Biochemist: Which surface of the target, a DUF4338 domain-containing protein from Clostridia, does this 65-residue minibinder cover?

The target sequence is: MRRKEFEFDTRELKGNIGDYEPVRLVIAKPGEDLKRWRAYINQYHILKDKQVFGSRLQYFVKSGDAELGCMQFSAAAWALEERDKWIGWTKEDKKVRLHLIINNSRFLIFPWVHIKNLASKALSLATKQIQEDFLREYCYAPVLLETFVDTEKYQGISYKASNWIYLGKTKGSGRTGKEGTLSKKAIFVYPLQADFKECLKGEKPYKVVAPQ

The starting binder is: MEELVKNVPELYSQFVAAIYKANGESDEDISEIGDGQPEGMDPEAAVKWNLTQLRNEINRYLKKQ

Structure prediction before any mutation:
Amino acid sequence: MRRKEFEFDTRELKGNIGDYEPVRLVIAKPGEDLKRWRAYINQYHILKDKQVFGSRLQYFVKSGDAELGCMQFSAAAWALEERDKWIGWTKEDKKVRLHLIINNSRFLIFPWVHIKNLASKALSLATKQIQEDFLREYCYAPVLLETFVDTEKYQGISYKASNWIYLGKTKGSGRTGKEGTLSKKAIFVYPLQADFKECLKGEKPYKVVAPQ
Amino acid sequence: MEELVKNVPELYSQFVAAIYKANGESDEDISEIGDGQPEGMDPEAAVKWNLTQLRNEINRYLKKQ
């Protein structure tokens, strides 16, 4: 394991979201930006960064030059019964279209940032731009977002405030054969388009573009 | 199926690692990248997931943004 040491601007930022508009999500580009993004996560996020292969987008949350937080969108869970029942899709659908679901796997507002409504604003920006960003970066648009919130630590207020749909709690996994954690996680989802279920079931095409 | 289960995930990870190396990532940093495959997949699902990821990374590379 190796990390680059960065000097972060940790000056306290306080106020209401209106004082900081426009807030933007900016993709952390490969190279120094992505290394800086990972450094923030490794220093300030409880789960740290475990870099893995797989399609993903990482964002800085910014206001002007100020960095306010980090977000990651990455591979969806395979085994998620409540989601699968809610979608109404088959295992055969899931084998070929799981990539159309994207997990908000990291969401960090920096400890020195105390801006009211920032978290819900950042989620709202993500739901508005994630399809175009994936289309630009990976030549296809996902149709559904998911996330998991540890119910022993969080209430999911930001997801509720940004109109994510609560689907219930996980049952505590042990299905991988490892010592299972029995902690339950709240499942939130966000449809990115009205016909998302039809896209997931293969009844309607999802948006793709040729790379060139 | 056995050859696909063995080889497809490796093809995907090798392709992405080559891209990272071409972008200047060190061998040490690349060696620390773990398997991103969702847990609990049966073999056919895993092959299809990795093929889908590989297709998407190929498309990303060919788009040349």
């Amino acid at each position: 394991m190796r990390r680059k040491e960065f000097e972060f601007d940790t000056r306290e930022l306080k106020g209401n979201i209106g004082d900081y508009e426009p807030v933007r999500l900016v993709i952390a580009k490969p190279g120094e930006d992505l290394k800086r993004w990972r450094a923030y996560i490794n220093q300030y996020h409880i789960l740290k960064d475990k870099q893995v292969f797989g399609s993903r987008l990482q964002y800085f949350v910014k206001s002007g030059d100020a960095e306010l937080g980090c977000m990651q969108f990455s591979a969806a869970a395979w085994a998620l019964e409540e989601r699968d029942k809610w979608i109404g899709w088959t295992k055969e659908d899931k084998k070929v279209r799981l990539h159309l679901i994207i997990n908000n796997s990291r969401f960090l507002i920096f400890p020195w940032v105390h801006i009211k409504n920032l978290a819900s604003k950042a989620l709202s920006l993500a739901t508005k731009q994630i399809q175009e960003d994936f289309l630009r970066e990976y030549c296809y648009a996902p149709v559904l977002l998911e996330t998991f919130v540890d119910t022993e630590k969080y209430q999911g207020i930001s997801y509720k405030a940004s109109n994510w749909i609560y689907l219930g709690k996980t049952k505590g996994s042990g299905r991988t054969g490892k010592e299972g954690t029995l902690s339950k996680k709240a499942i939130f989802v966000y449809p990115l388009q009205a016909d998302f279920k039809e896209c997931l079931k293969g009844e309607k095409p999802y948006k793709v573009v040729a790379p060139q | 199926m056995e050859e696909l289960v063995k080889n497809v995930p490796e093809l995907y990870s090798q392709f992405v690692a080559a891209i990272y190396k071409a972008n200047g990532e060190s061998d040490e940093d690349i060696s620390e990248i773990g398997d991103g495959q969702p847990e609990g997949m049966d073999p056919e699902a895993a092959v299809k997931w990795n093929l889908t990821q590989l297709r998407n990374e190929i498309n990303r590379y060919l788009k040349k943004q």

Structural biologist: It covers several loops and neighbouring helices. Binder helices 1 and 2 gather around target Phe53, the following loop lies against target Trp78, and helix 3 runs past target Lys95, His99, Tyr138 and Pro211. All the structures and binding outcomes we discuss are computed, and none is measured.

Biochemist: How should the E39R candidate rank against the starting binder, our first baseline?

Structural biologist: Far below it in predicted binding. Glu39, in the binder's loop, only grazes target Trp78 and Ala79, yet with arginine the binder has no reliable placement. Reversing the charge may be unfavorable here, but such light contacts don't explain the loss.

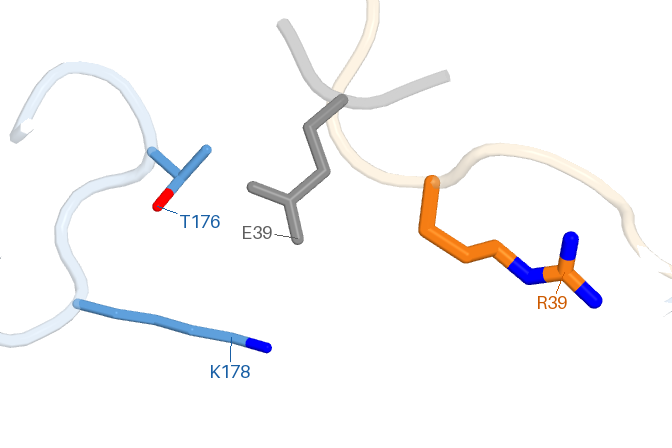
E39R laid onto the earlier pose, with the old side chain gray, the new one orange, and target Thr176 and Lys178 blue. Only one of the repeated predictions is pictured each time, with dashes for its possible hydrogen bonds; some don't hold up in repeat predictions, and the text doesn't count them.

Biochemist: Does D35F leave binding intact?

Structural biologist: No, it is predicted to impair binding. The loop aspartate brushes target Val52, and phenylalanine merely brushes target Phe53, while binder Tyr12 and Ile33 lose contact with target Phe53 and Gln51, respectively. The ring seems to disturb more packing than it supplies.

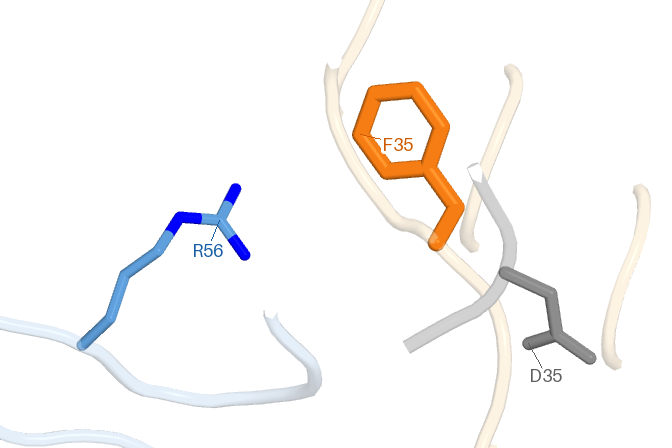
D35F beside target Arg56.

Biochemist: Is binding lost with K63A?

Structural biologist: No, predicted binding improves, and this becomes the baseline. Lys63 in binder helix 3 lies against target Arg136, Cys139 and Pro211, of which alanine keeps only Pro211. Elsewhere, binder Asp29 and Glu32 gain salt bridges to target Arg3. Removing a positive charge beside target Arg136 plausibly helps.

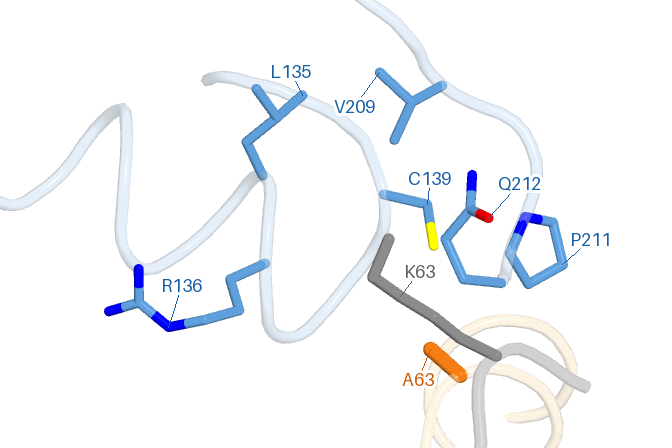
K63A with target Arg136, Cys139 and Pro211.

Biochemist: Where does V16F rank against that baseline?

Structural biologist: Far below it, by prediction. Val16 in binder helix 1 rests on target Phe53, and phenylalanine reaches target Gly54 too. Binder Tyr20 and Trp49 gain contacts, but binder Tyr12 loses its hydrogen bond to the Gly54 backbone and binder Ser13 leaves Phe53. The larger ring may crowd out its neighbours.

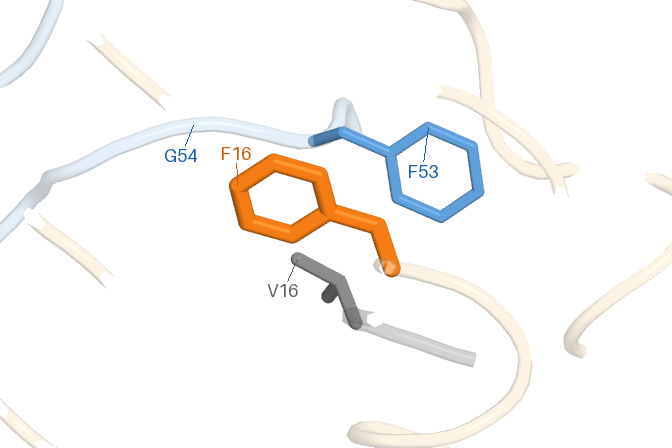
V16F with target Phe53 and Gly54.

Biochemist: Does binding survive P9S?

Structural biologist: Yes, and it is predicted to improve, so Ser9 carries forward. Neither residue at this helix 1 position steadily touches the target. Binder Tyr20 gains a hydrogen bond to target Arg56, and binder Trp49 and Gln53 settle against target Gly54, though some nearby contacts go. Replacing proline may let the helix sit more comfortably.

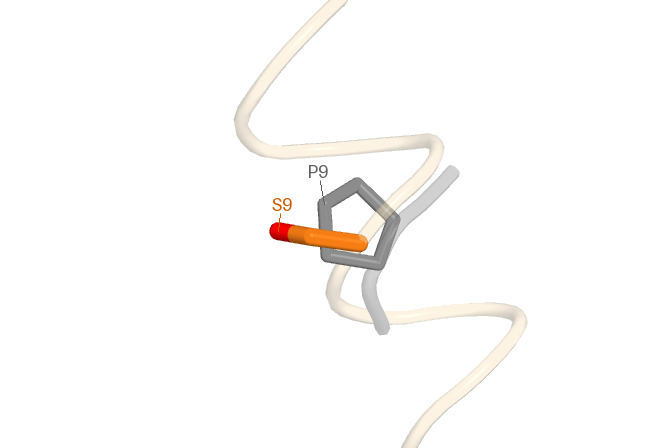
P9S, with no target residue close enough to draw.

Biochemist: Does G40F cost any binding?

Structural biologist: Yes, modelled binding declines steeply. The backbone of binder Gly40 hydrogen-bonds to target Trp78, whereas phenylalanine meets target Val208 and Pro211 in a different pose. The loop probably needs glycine's small size or backbone freedom.

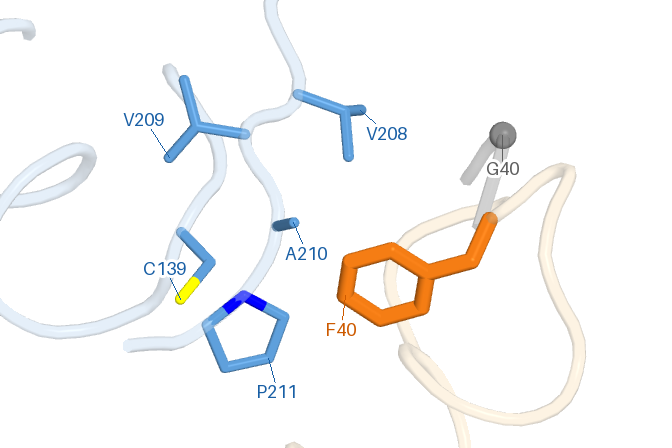
G40F near target Val208 and Pro211, with the old binder laid onto the new pose.

Biochemist: How does V16R together with I33L rank?

Structural biologist: Far below the baseline in the predictions. Binder Val16 and Ile33 both touch target Phe53, with Ile33, in helix 2, also reaching target Gln51. Arginine now only skims target Gly54, and leucine skims target Arg38 and Arg56. Binder Tyr12 and Ser13 also leave Phe53, so that cluster appears to unravel, though neither mutation can be blamed alone.

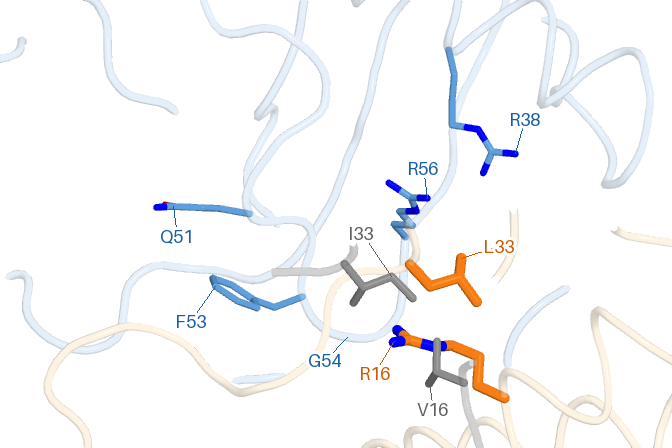
V16R and I33L with target Arg38, Gln51, Phe53, Gly54 and Arg56.

Biochemist: Do E28W and E44W together leave binding intact?

Structural biologist: No, they severely impair computed binding, and the binder sits differently. Binder Glu28 in helix 2 has no lasting contact, but Glu44 in helix 3 forms a salt bridge with target Lys95. Neither tryptophan finds a steady partner. The lost bridge may matter, as may the added bulk.

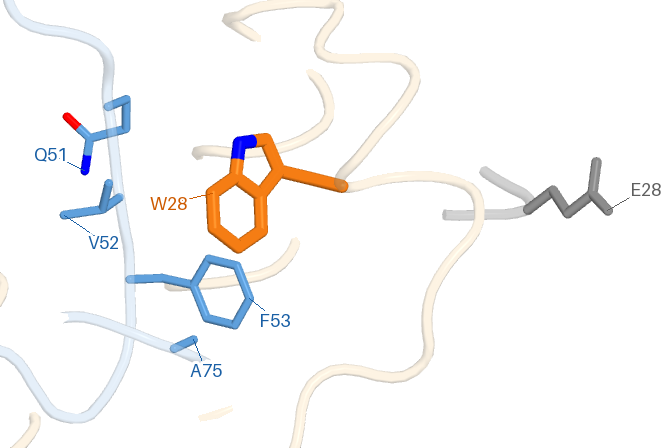
E28W near target Gln51, Val52, Phe53 and Ala75, with the old binder laid onto the new pose.

Biochemist: Is binding lost with I33Y plus D42W?

Structural biologist: Yes, a large decline is predicted, with a changed pose. Binder position 33 trades target Gln51 and Phe53 for a glancing touch on Trp78. Binder loop position 42 goes from brushing target Trp78, Lys91 and Lys95 to resting on Ala210. The aromatic pair may not fit the original arrangement, but their effects can't be separated.

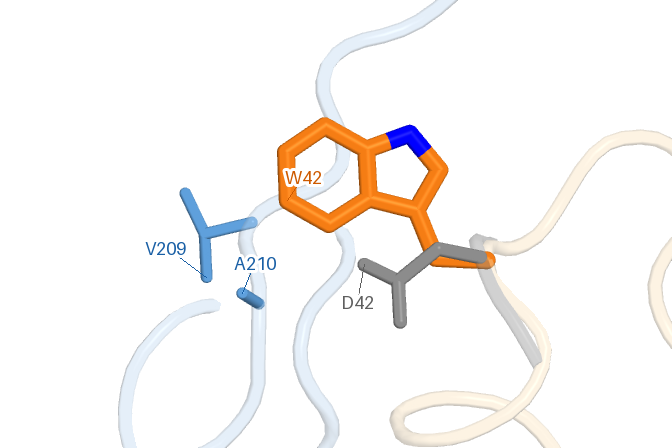
D42W near target Val209 and Ala210, with the old binder laid onto the new pose.

Biochemist: Where would you place the P38V candidate?

Structural biologist: Far below the baseline for expected binding. The loop proline sits against target Trp78, which valine hardly reaches. Target Phe53 gains binder Trp49 but loses binder Val16. Proline's rigid ring probably helps shape this loop.

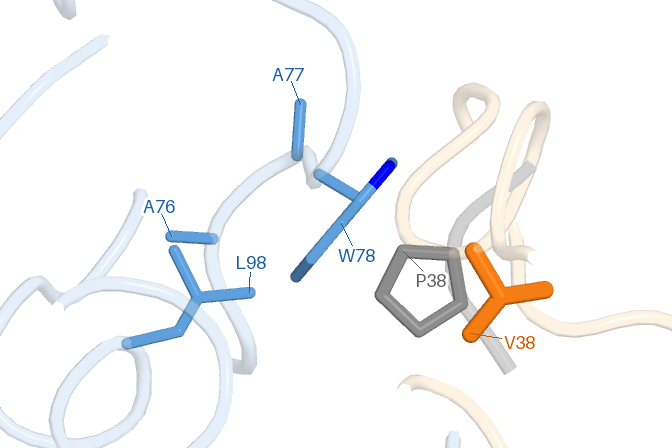
P38V with target Ala76, Ala77, Trp78 and Leu98.

Biochemist: Does binding hold with G40S?

Structural biologist: No, it is predicted to suffer badly. Glycine's backbone bonds to target Trp78, but serine leaves the binder without a dependable pose. Since a small side chain fares poorly, like phenylalanine, I suspect the loop needs a backbone shape that favors glycine.

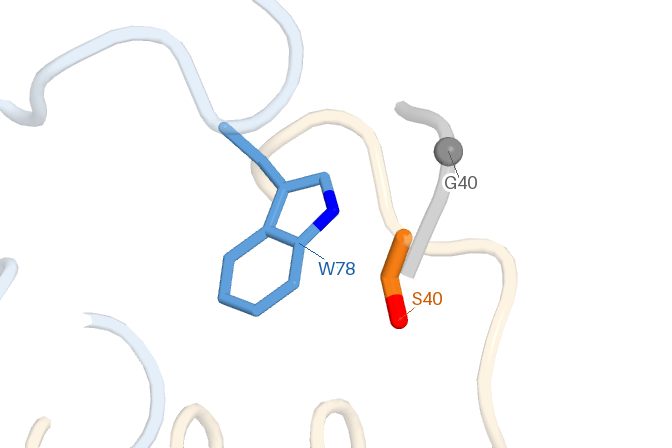
G40S laid onto the earlier pose, beside target Trp78.

Biochemist: Is binding lost when I33L comes with G34I?

Structural biologist: No, a gain is predicted, and both join the baseline. Leu33 lies against target Arg38 instead of Gln51 and Phe53. Ile34, in the loop, gives up glycine's backbone hydrogen bond to target Gln51 and has no steady partner. Binder Pro38 and Trp49 take over target Phe53 from binder Tyr12 and Ser13, and binder Asp29 gains a salt bridge to target Arg38. The benefit seems to come from this rearrangement.

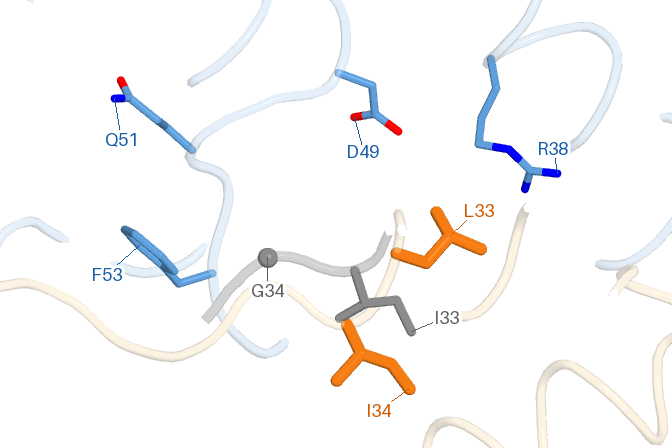
I33L and G34I with target Arg38, Asp49, Gln51 and Phe53.

Biochemist: How does R60K compare with the new baseline?

Structural biologist: It ranks below it in modelled binding. Arg60 in binder helix 3 lies along target Glu137 and Tyr138, forming a salt bridge with the first and a hydrogen bond with the second. Lysine keeps all but the salt bridge, while binder Asn56 and Glu57 lose interactions with Tyr138. Arginine's reach and branched tip probably matter beyond its charge.

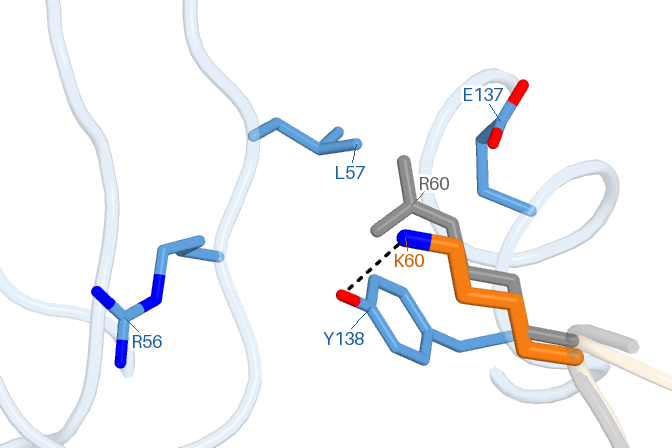
R60K with target Arg56, Leu57, Glu137 and Tyr138.

Biochemist: Does E44D with R60M leave binding intact?

Structural biologist: No, predicted binding falls sharply and the pose changes. The shorter Asp44 has no stable contact, and the uncharged Met60 ends up on target Gln51. Losing the salt bridges to target Lys95 and Glu137 is a likely cause, though each mutation's share is unknown.

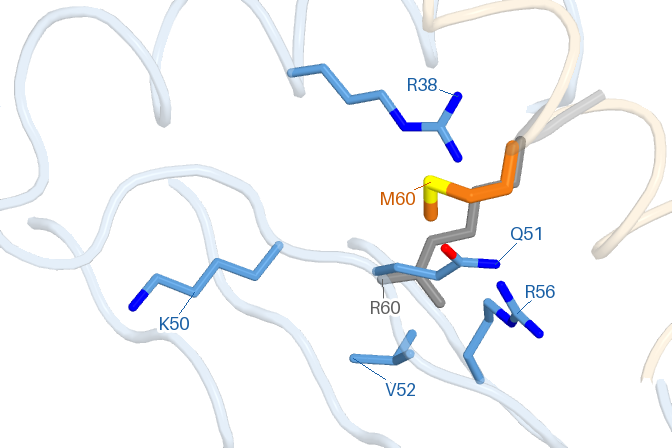
R60M near target Gln51, Val52 and Arg56, with the old binder laid onto the new pose.

Biochemist: Is binding lost with V16R alone on this baseline?

Structural biologist: No, computed binding improves, and Arg16 is kept. Binder Val16 has no steady contact by now, and arginine sits near target Arg56, a like charge that doesn't explain the gain. Binder Asn56 gains a hydrogen bond to target Ser55, which may help, although binder Asp29 loses its bridge to target Arg38. This candidate differs from the earlier V16R and I33L candidate only by G34I, so Ile34 appears to make that pair workable.

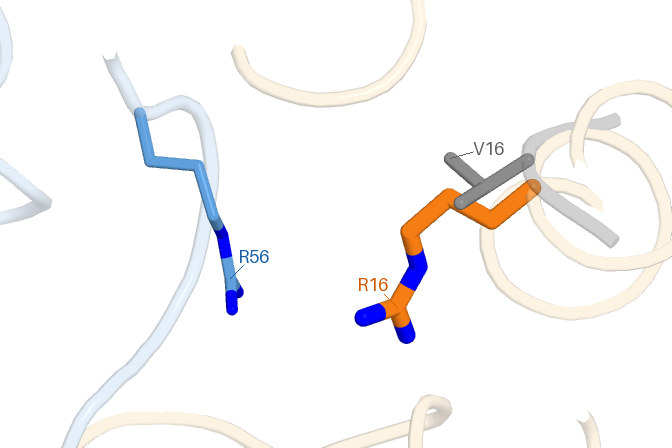
V16R beside target Arg56.

Biochemist: How does D42W rank by itself?

Structural biologist: Far below the baseline in the predictions, with no trustworthy placement. Binder Asp42 forms a salt bridge with target Lys95 in this baseline. A bulky, neutral tryptophan cannot replace it, which probably accounts for the drop.

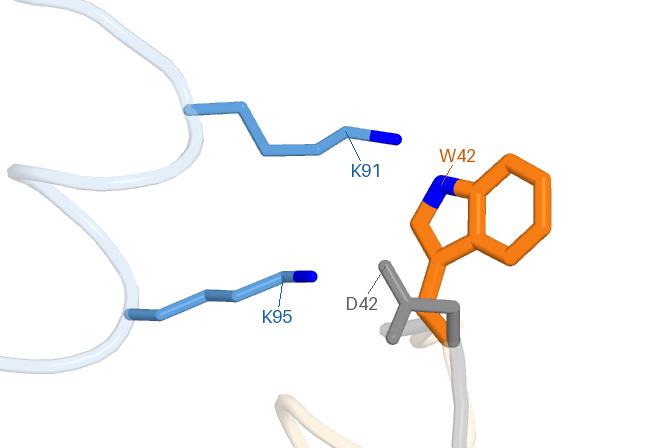
D42W laid onto the earlier pose, with target Lys91 and Lys95.

Biochemist: Does L33Y leave binding intact?

Structural biologist: No, it is expected to weaken binding greatly. Leucine rests against target Arg38, while tyrosine only grazes target Arg56 and the binder shifts. New contacts form, but binder Asn23 leaves target Pro30 and binder Gly24 loses its backbone hydrogen bond to target Lys35. The ring may be too large here.

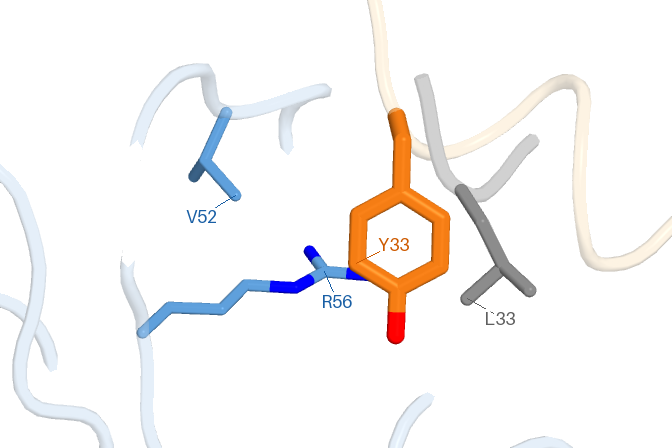
L33Y near target Val52 and Arg56, with the old binder laid onto the new pose.

Biochemist: Is any binding lost with D29E?

Structural biologist: No, predicted binding is about the same, and the baseline keeps Asp29. This helix 2 aspartate forms a salt bridge with target Arg3, whereas glutamate lightly touches target Lys35 and Arg38. That particular bridge seems dispensable.

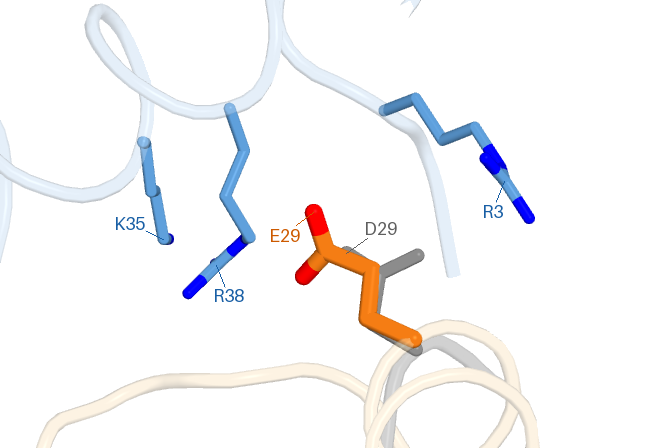
D29E with target Arg3, Lys35 and Arg38.

Biochemist: Which design is best overall?

Structural biologist: The one carrying P9S, V16R, I33L, G34I and K63A. It is predicted to bind far better than the start, with a confidently modelled interface.

Its sequence is: MEELVKNVSELYSQFRAAIYKANGESDEDISELIDGQPEGMDPEAAVKWNLTQLRNEINRYLAKQ

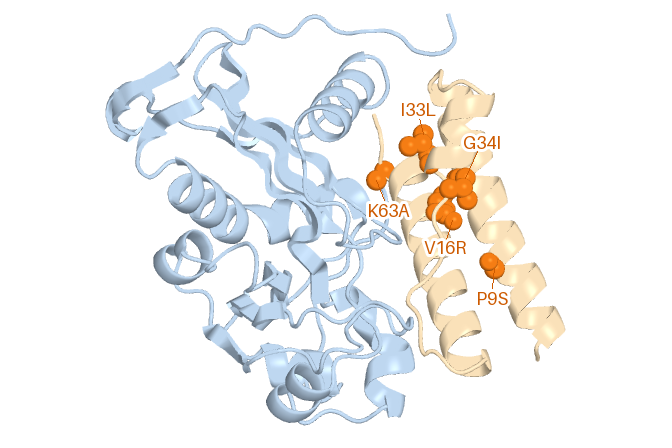
The final complex, with the target pale blue, the binder pale orange, and side chains that differ from the start as orange spheres.

Biochemist: So what does this target want from a binder?

Structural biologist: The predictions favor a binder whose Pro38 and Trp49 cover target Phe53, while its Gly40, Met41 and Ala45 meet target Trp78. Around that centre, they favor binder Asp42 and Glu44 facing target Lys95, arginine at binder position 60 for target Glu137 and Tyr138, and polar side chains at binder positions 53, 56 and 57 bonding to target Ser55.

They also prefer a small alanine at binder position 63, serine over proline at 9, and leucine at 33 paired with isoleucine at 34. Arginine at 16 is favored with that pair in place, and either acid serves at 29. They argue against replacing binder Pro38 or Gly40, reversing the charge at 39, or putting aromatic rings at 16, 33, 35 or 42.